The target is truncated CssC from Escherichia coli.

Target sequence: MKSKLIILLMLVPFSSFSTGNNFEINKTRVIYSDSTPSVQISNNKAYPLIIQSNIWDENNNKNHDFIATPPIFKMESESRNIIKIIKTNIKLPDSQESMRWLCIESMPPTEKSTKINRKEGRTDSINISIRGCIKLIYRPASVPSPVFNNIVEKLKWHKNGKYLVLKNNTPYYISFSEVFLIQIK

Starting binder sequence: EIVITRLPADDFIEFYGAIKIPLDLPDDDDDDDDDNIVLVTLLDDDGEPVARLIIRVDKDGDVSVALVEL

Folding the sequences together gives this model.
Amino acid sequence: MKSKLIILLMLVPFSSFSTGNNFEINKTRVIYSDSTPSVQISNNKAYPLIIQSNIWDENNNKNHDFIATPPIFKMESESRNIIKIIKTNIKLPDSQESMRWLCIESMPPTEKSTKINRKEGRTDSINISIRGCIKLIYRPASVPSPVFNNIVEKLKWHKNGKYLVLKNNTPYYISFSEVFLIQIK
Amino acid sequence: EIVITRLPADDFIEFYGAIKIPLDLPDDDDDDDDDNIVLVTLLDDDGEPVARLIIRVDKDGDVSVALVEL
């Protein structure tokens, strides 16, 4: 009898809260290679969202080498949709990868804005938009799918003063998630 | 004594040129006597960990790299 109550209590908190999330993107990066890639957007709110997608270059300028489609659309509550990435006919380097940013911005409708209590007795509404950007990596046809052993062999590491320097001698963008410095004294 | 410091990630995503990883901590006065180990986690196209690299830097500046597949 006590074990069933514990299981029930554990299930209730686990399923209760998903606060603060406007939307989810199902990838952390997009590789554009031999086919049109896509990403899935999920609206986790109980109200519709306006979704706007743009491509940016490494210098934070709008970029037109790629198009995110649809570029703007409405997502119904608790729904999912697909954004496709299409390359234009612009020429990009064919011997190494190129990187852009896919940025997805969500905005709630004005009628769902959060009201703010002001001490002056007025009520104002604030619209909060959430912007998420992930890498868009173009891999030209002459650059093969990466094999990490081959990549690691081509990375050059050396000490320069108080720094460990990495030189990337590969045609790929290299991604690290965790970097630790460990000192044995 | 072993001191482990997490460095900012994602900011080391580089392709051309060189990336610098600091070996000096703000409170560390004695760098010359220490061996340094840098541990990095390599990601695949889907953003999933595929390997860890263990980079040893001795006090003479010699660098060795070991690979641990995940």

All structures and binding effects described here are computed predictions, and none has been measured.

## Variant 1: position 13

The first substitution is I to V at position 13, in a binder loop where the isoleucine only grazes the target's K135, I174, S175 and F176. Predicted binding is essentially unchanged, and the starting design remains the baseline. The valine just brushes I174, so the lost methyl group was probably contributing little in this pose.

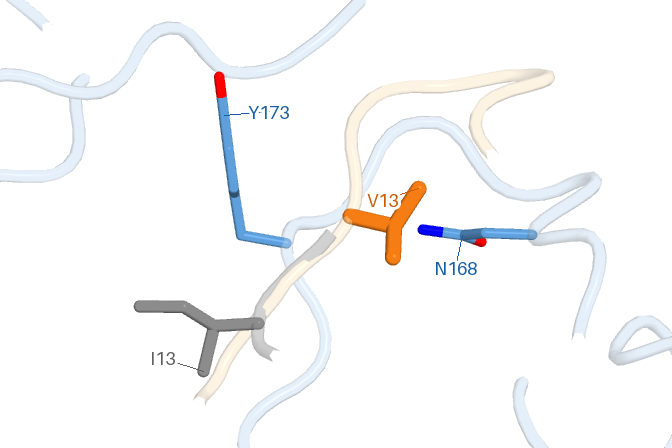
I to V at position 13 near target N168 and Y173, with the old binder overlaid on the new pose, the old side chain gray, the new one orange and target residues blue. Dashes in these pictures mark polar contacts in a single prediction; the text counts only contacts that most of the models share.

## Variant 2: position 67

L to K at position 67 replaces a leucine in the binder's fifth strand that rests on target F148. The variant is expected to bind about as well as the baseline and is not kept. The lysine lies against target V152, while binder E69 trades its F148 contact for a hydrogen bond to target N149. Lysine's long aliphatic stem may partly stand in for leucine.

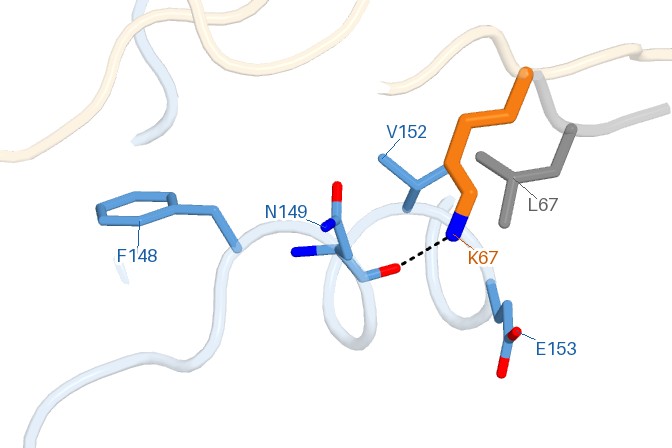
L to K at position 67, with target F148, N149, V152 and E153.

## Variant 3: position 45

Binder D45, a loop residue, touches target I31 and forms a salt bridge with R139. With D to F at position 45, the expected affinity stays level, and so the baseline stands. The ring keeps the I31 contact and reaches target P146 and Y172. New nonpolar packing plausibly offsets the lost charge pair.

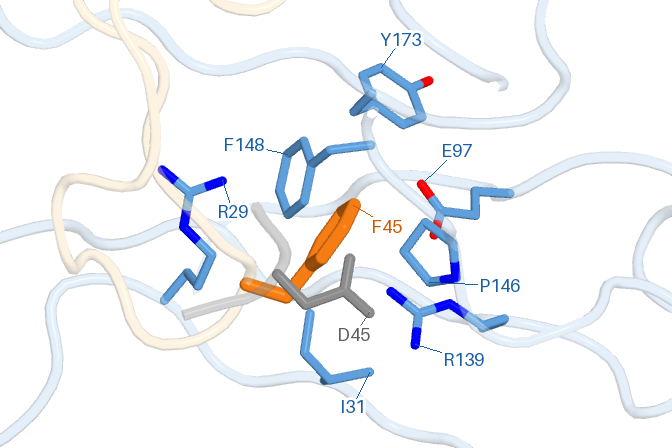
D to F at position 45, with target residues including I31, R139 and P146.

## Variant 4: positions 21 and 24

This variant combines I to F at position 21 with D to N at position 24. Binder I21, in the second strand, makes a backbone hydrogen bond with target L164, and loop residue D24 leans on target K162.

The pair is expected to be neither a stronger nor a weaker binder, and is set aside. F21 keeps the backbone bond and adds side-chain contact with target W157, L164 and V179, but N24 only skims K162 and Q183. Binder F15 and Y16 also lose their hydrogen bonds to target N168 and Q96, respectively. Gains and losses may cancel, though the substitutions cannot be judged separately.

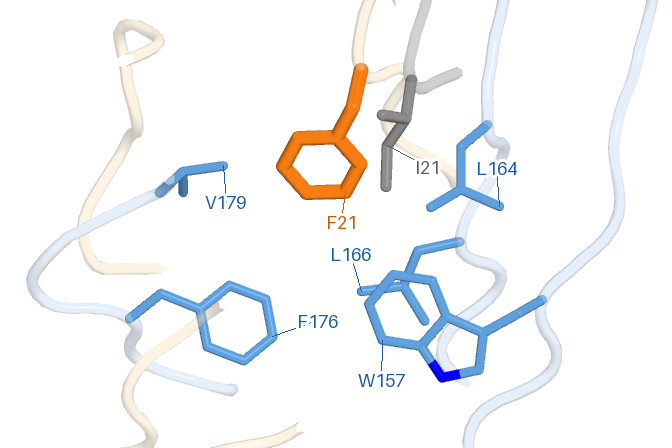
I to F at position 21, with target W157, L164, L166, F176 and V179.

## Variant 5: position 2

In the binder's first strand, I to P at position 2 replaces a residue in glancing contact with target I182, Q183 and I184. No real change in binding is predicted, and the baseline keeps its isoleucine. The proline stays loosely beside I182 and Q183. Proline lacks a backbone NH, but is probably tolerated because the neighboring binder residues E1 and V3 supply the strand pairing with the target.

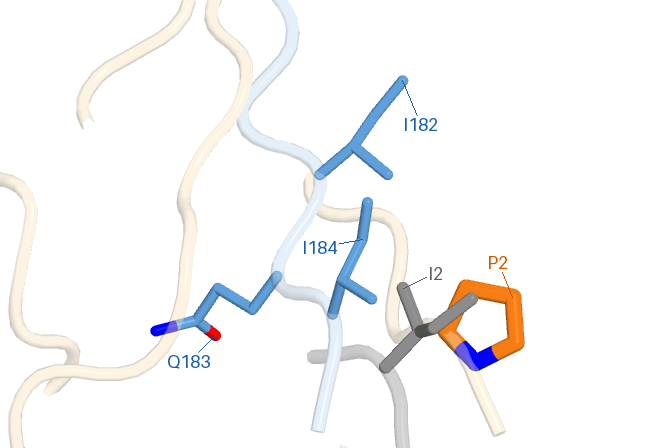
I to P at position 2, with target I182, Q183 and I184.

## Variant 6: position 53

L to M at position 53 alters a side chain in the binder's fourth strand that sits against target V152. This variant is expected to match the baseline, which it does not replace. The flexible methionine extends to target L155 and W157 as well, while binder F15 loses its backbone bond to target N168. Touching more of this hydrophobic surface seems insufficient by itself.

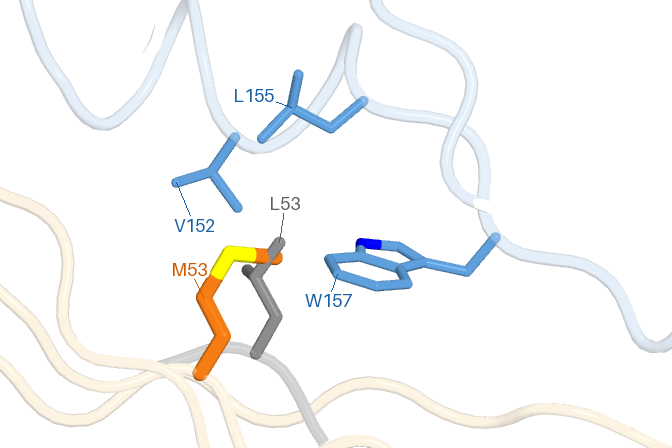
L to M at position 53, with target V152, L155 and W157.

## Variant 7: position 18

Binder A18, in the second strand, contacts target K167, and the substitution is A to W at position 18. Predicted affinity hardly moves, so alanine stays. The indole spreads across target H158, V165 and K167. There is evidently room for it, but this partly polar surface may offer little reward for being covered.

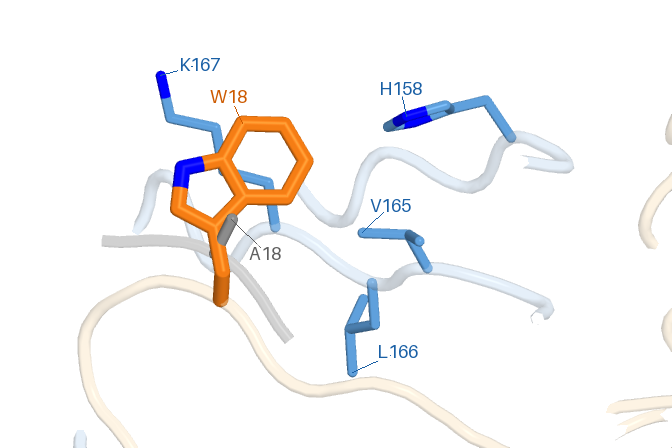
A to W at position 18, with target H158, V165, L166 and K167.

## Variant 8: positions 6 and 15

Here R to P at position 6 accompanies F to R at position 15. Binder R6, in the first strand, lies on target F180, and the backbone of loop residue F15 hydrogen-bonds to target N168.

The result is expected to be a comparable binder, and neither substitution is retained. P6 still meets F180. R15 gives up the N168 bond, hydrogen-bonds to target Q96 and lies against Q96 and P171, which may amount to an even exchange.

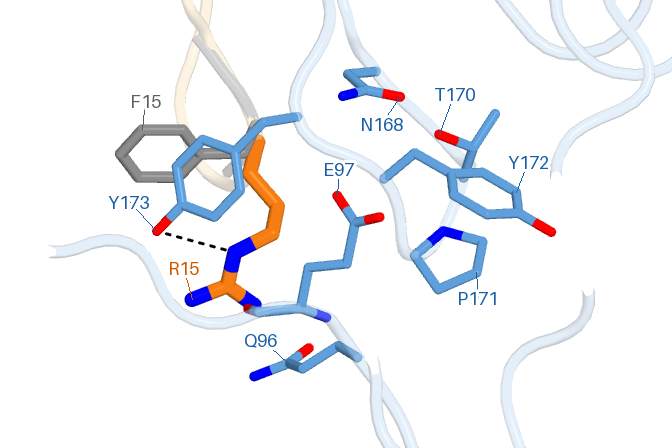
F to R at position 15, with target residues including Q96, N168 and P171.

## Variant 9: positions 3 and 52

The substitutions are V to I at position 3 and R to Q at position 52. Binder V3 pairs through its backbone with target Q183 and touches K185, while R52, in the fourth strand, forms a salt bridge with target E178.

Binding is predicted to stay about the same, leaving the baseline in place. I3 reproduces the valine's contacts, whereas Q52 loses the salt bridge and only brushes target V12. That charge pair appears dispensable, at least alongside I3.

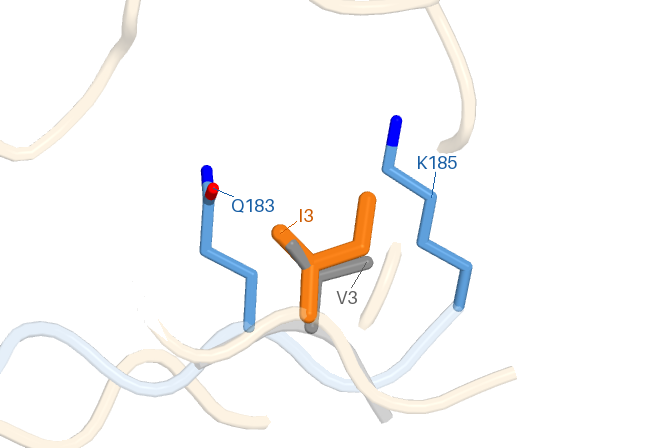
V to I at position 3, with target Q183 and K185 and the old binder overlaid on the new pose.

## Variant 10: position 31

D to G at position 31 falls in the binder's aspartate-rich loop, at a residue with no persistent target contact. The expected affinity is much as before, and the substitution is dropped. Glycine makes no steady contact either, suggesting that this position matters little to the interface.

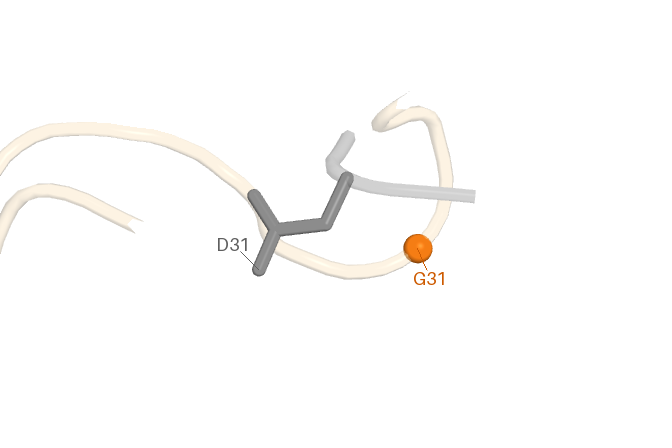
D to G at position 31, with the old binder overlaid on the new pose and no target residue close enough to draw.

## Variant 11: position 55

I to V at position 55 shortens a side chain in the binder's fourth strand that lies against target W157 and L164. This variant is expected to be a stronger binder, and it becomes the baseline.

The valine touches the same residues, and the contacts that change are elsewhere. Binder A9 now meets target V179, and binder D11 gains a salt bridge to target K135 and a backbone bond to F176. Meanwhile binder F15 loses its bond to target N168, and Y16 leaves target Q96. A smaller side chain may let the binder settle differently, but the local contacts do not explain the gain.

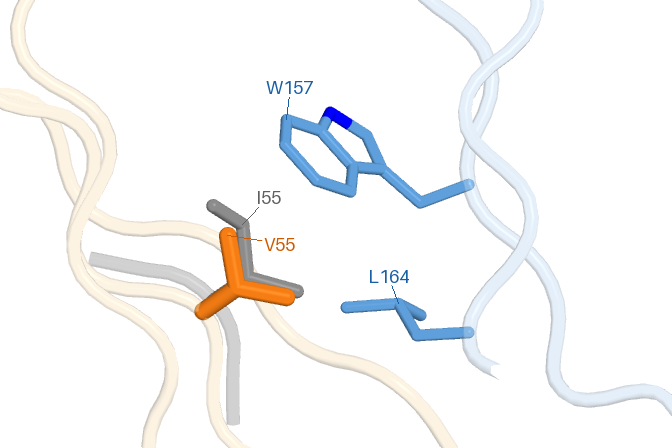
I to V at position 55, with target W157 and L164.

## Variant 12: positions 13 and 43

I to V at position 13 returns, now with L to E at position 43. In the current baseline, binder I13 nestles against target L166, N168 and F176, with backbone bonds to N168 and I174. Binder L43, in the third strand, pairs with the backbone of target S175 and contacts S175, F176 and S177.

The prediction is for similar binding, so neither is adopted. V13 exchanges its contacts for a backbone bond to F176. E43 keeps the S175 pairing and S177 contact and forms a salt bridge with target R29, as does binder E14, while binder D11 loses its bridge to target K135. The new charge pairs may compensate for lost packing.

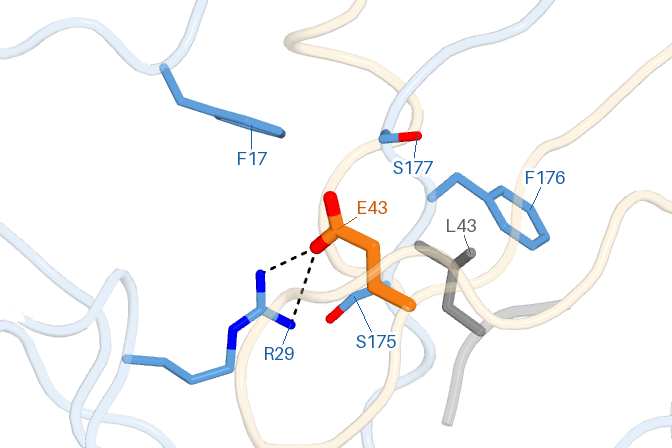
L to E at position 43, with target residues including R29, S175, F176 and S177.

## Variant 13: positions 9 and 21

This variant pairs A to V at position 9 with I to F at position 21. Binder A9, in a loop, touches target F176 and V179. Binder I21 contacts V179 and pairs with the backbone of target L164.

A stronger binder is expected, and both substitutions join V55 in the baseline. V9 keeps only the V179 contact, while F21 holds its backbone bond and fits among target W157, L164, L166, F176 and V179. Filling this hydrophobic pocket is an attractive explanation. However, F21 brought no net gain in variant 4, so any benefit may depend on V9, V55 or keeping D24, and V9 could contribute in its own right.

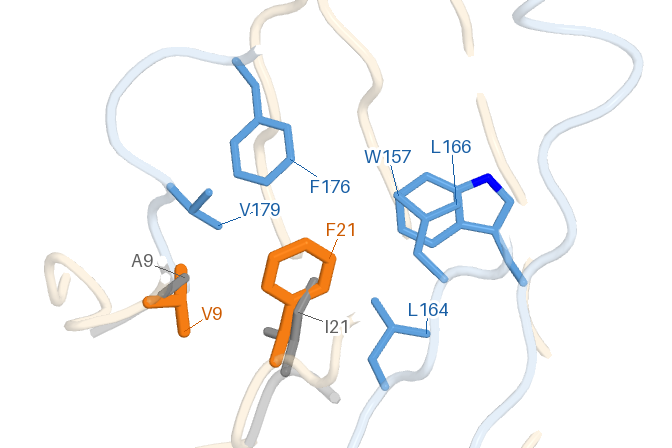
I to F at position 21 and A to V at position 9, with target W157, L164, L166, F176 and V179.

## Variant 14: position 36

Binder N36, in the third strand, touches target L181 and hydrogen-bonds to Q183. N to H at position 36 is expected to leave binding about where it is, and is not carried forward. Histidine preserves the L181 contact without the hydrogen bond, which therefore seems to add little.

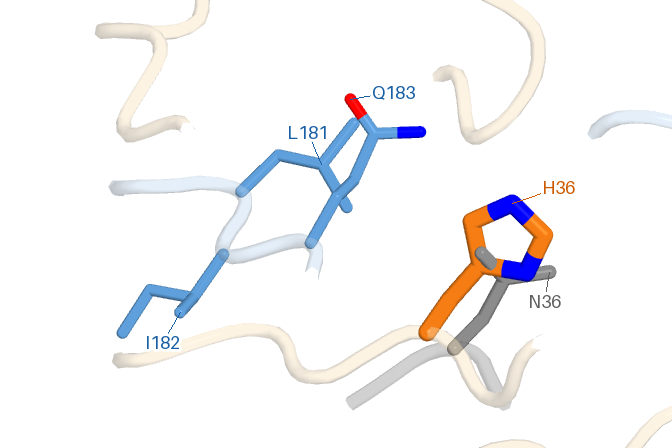
N to H at position 36, with target L181, I182 and Q183.

## Variant 15: position 12

F to Y at position 12 adds a hydroxyl to a binder loop residue that now sits against target M99, K135 and Y173. The variant is expected to be a weaker binder, so phenylalanine stays. Tyrosine has the same neighbors, but binder Y16 loses its backbone bond and packing with target T170. The hydroxyl may be costly to bury without a hydrogen-bond partner, or it may displace the loop.

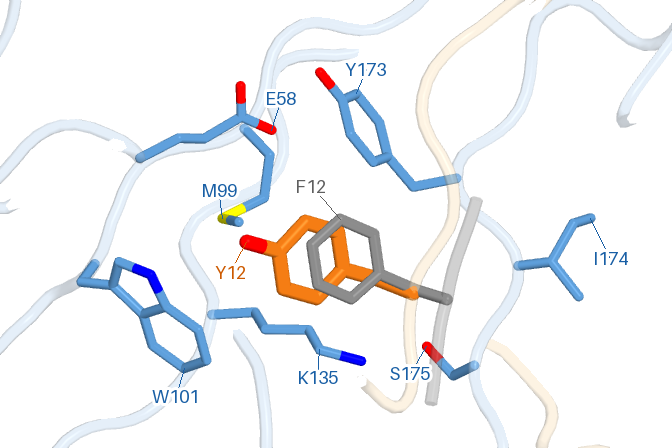
F to Y at position 12, with target residues including M99, W101, K135 and Y173.

## Variant 16: positions 11 and 35

D to Q at position 11 comes with D to I at position 35. Binder D11 has a salt bridge to target K135 and a backbone bond to F176, while D35, in the third strand, only skirts target I182, Q183 and I184.

Together they are expected to give a weaker binder, and the baseline is unchanged. Q11 keeps the backbone bond but loses the salt bridge, and I35 pairs with the backbone of I184. Binder F12 also leaves target M99, and Y16 leaves target T170. Removing the charge may loosen this loop, although I35 could share responsibility, and variant 12 lost the same bridge at no net cost.

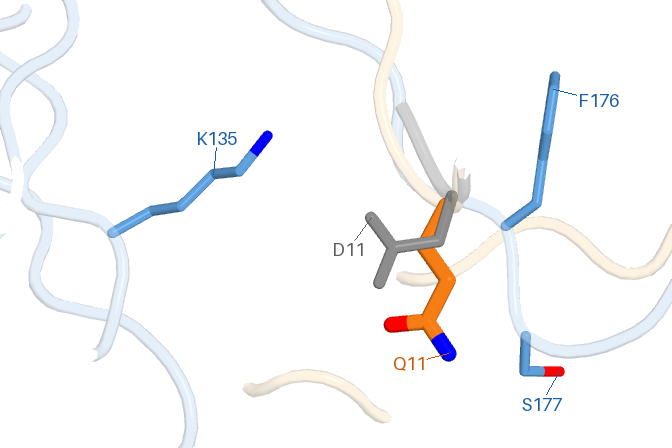
D to Q at position 11, with target K135, F176 and S177.

## The final design

The best design overall is variant 13, carrying A to V at position 9, I to F at position 21 and I to V at position 55. It is expected to be a far stronger binder than the start, and its interface is modelled with confidence.

Final binder sequence: EIVITRLPVDDFIEFYGAIKFPLDLPDDDDDDDDDNIVLVTLLDDDGEPVARLIVRVDKDGDVSVALVEL

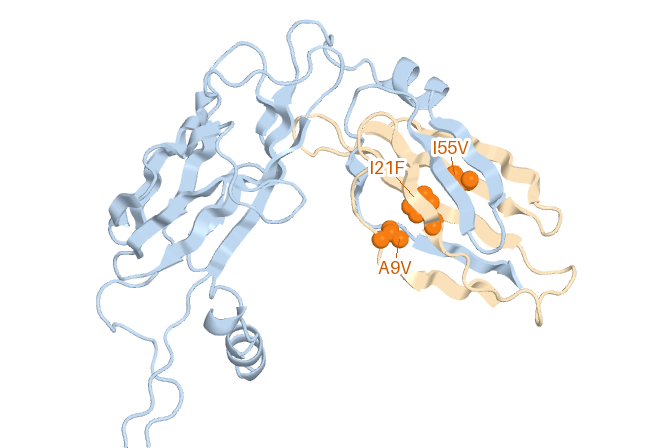
The final complex, with the target pale blue, the binder pale orange and the side chains that differ from the start as orange spheres.

## What the target wants

The predictions favor a binder that pairs extensively with the target's backbone. Binder positions 1 to 7 and 37 to 43 run along the target segment from S175 to K185, and positions 19 to 23 follow target K162 to L166. These stretches persist throughout, and presumably need to remain extended.

Hydrophobic side chains cover the target surface formed by W157, L164, L166, F176 and V179. The favored combination is an aromatic F21 with compact valines at 9 and 55, supported by binder I19, V38, V40, V57 and V65. Binder L42, V50, A51 and L67 cover target F148.

In the binder loop from 11 to 16, the predictions favor an acidic residue at 11 facing target K135, phenylalanine at 12 against target M99 and Y173, and Y16 held against target T170. Both variants predicted to be weaker lose that T170 contact. They argue against tyrosine at 12 and against combining Q11 with I35. Positions 2, 18, 31, 36, 45, 53 and 67 tolerate the substitutions tried, and simply adding contact area at 18, 45 or 53 brings no predicted gain.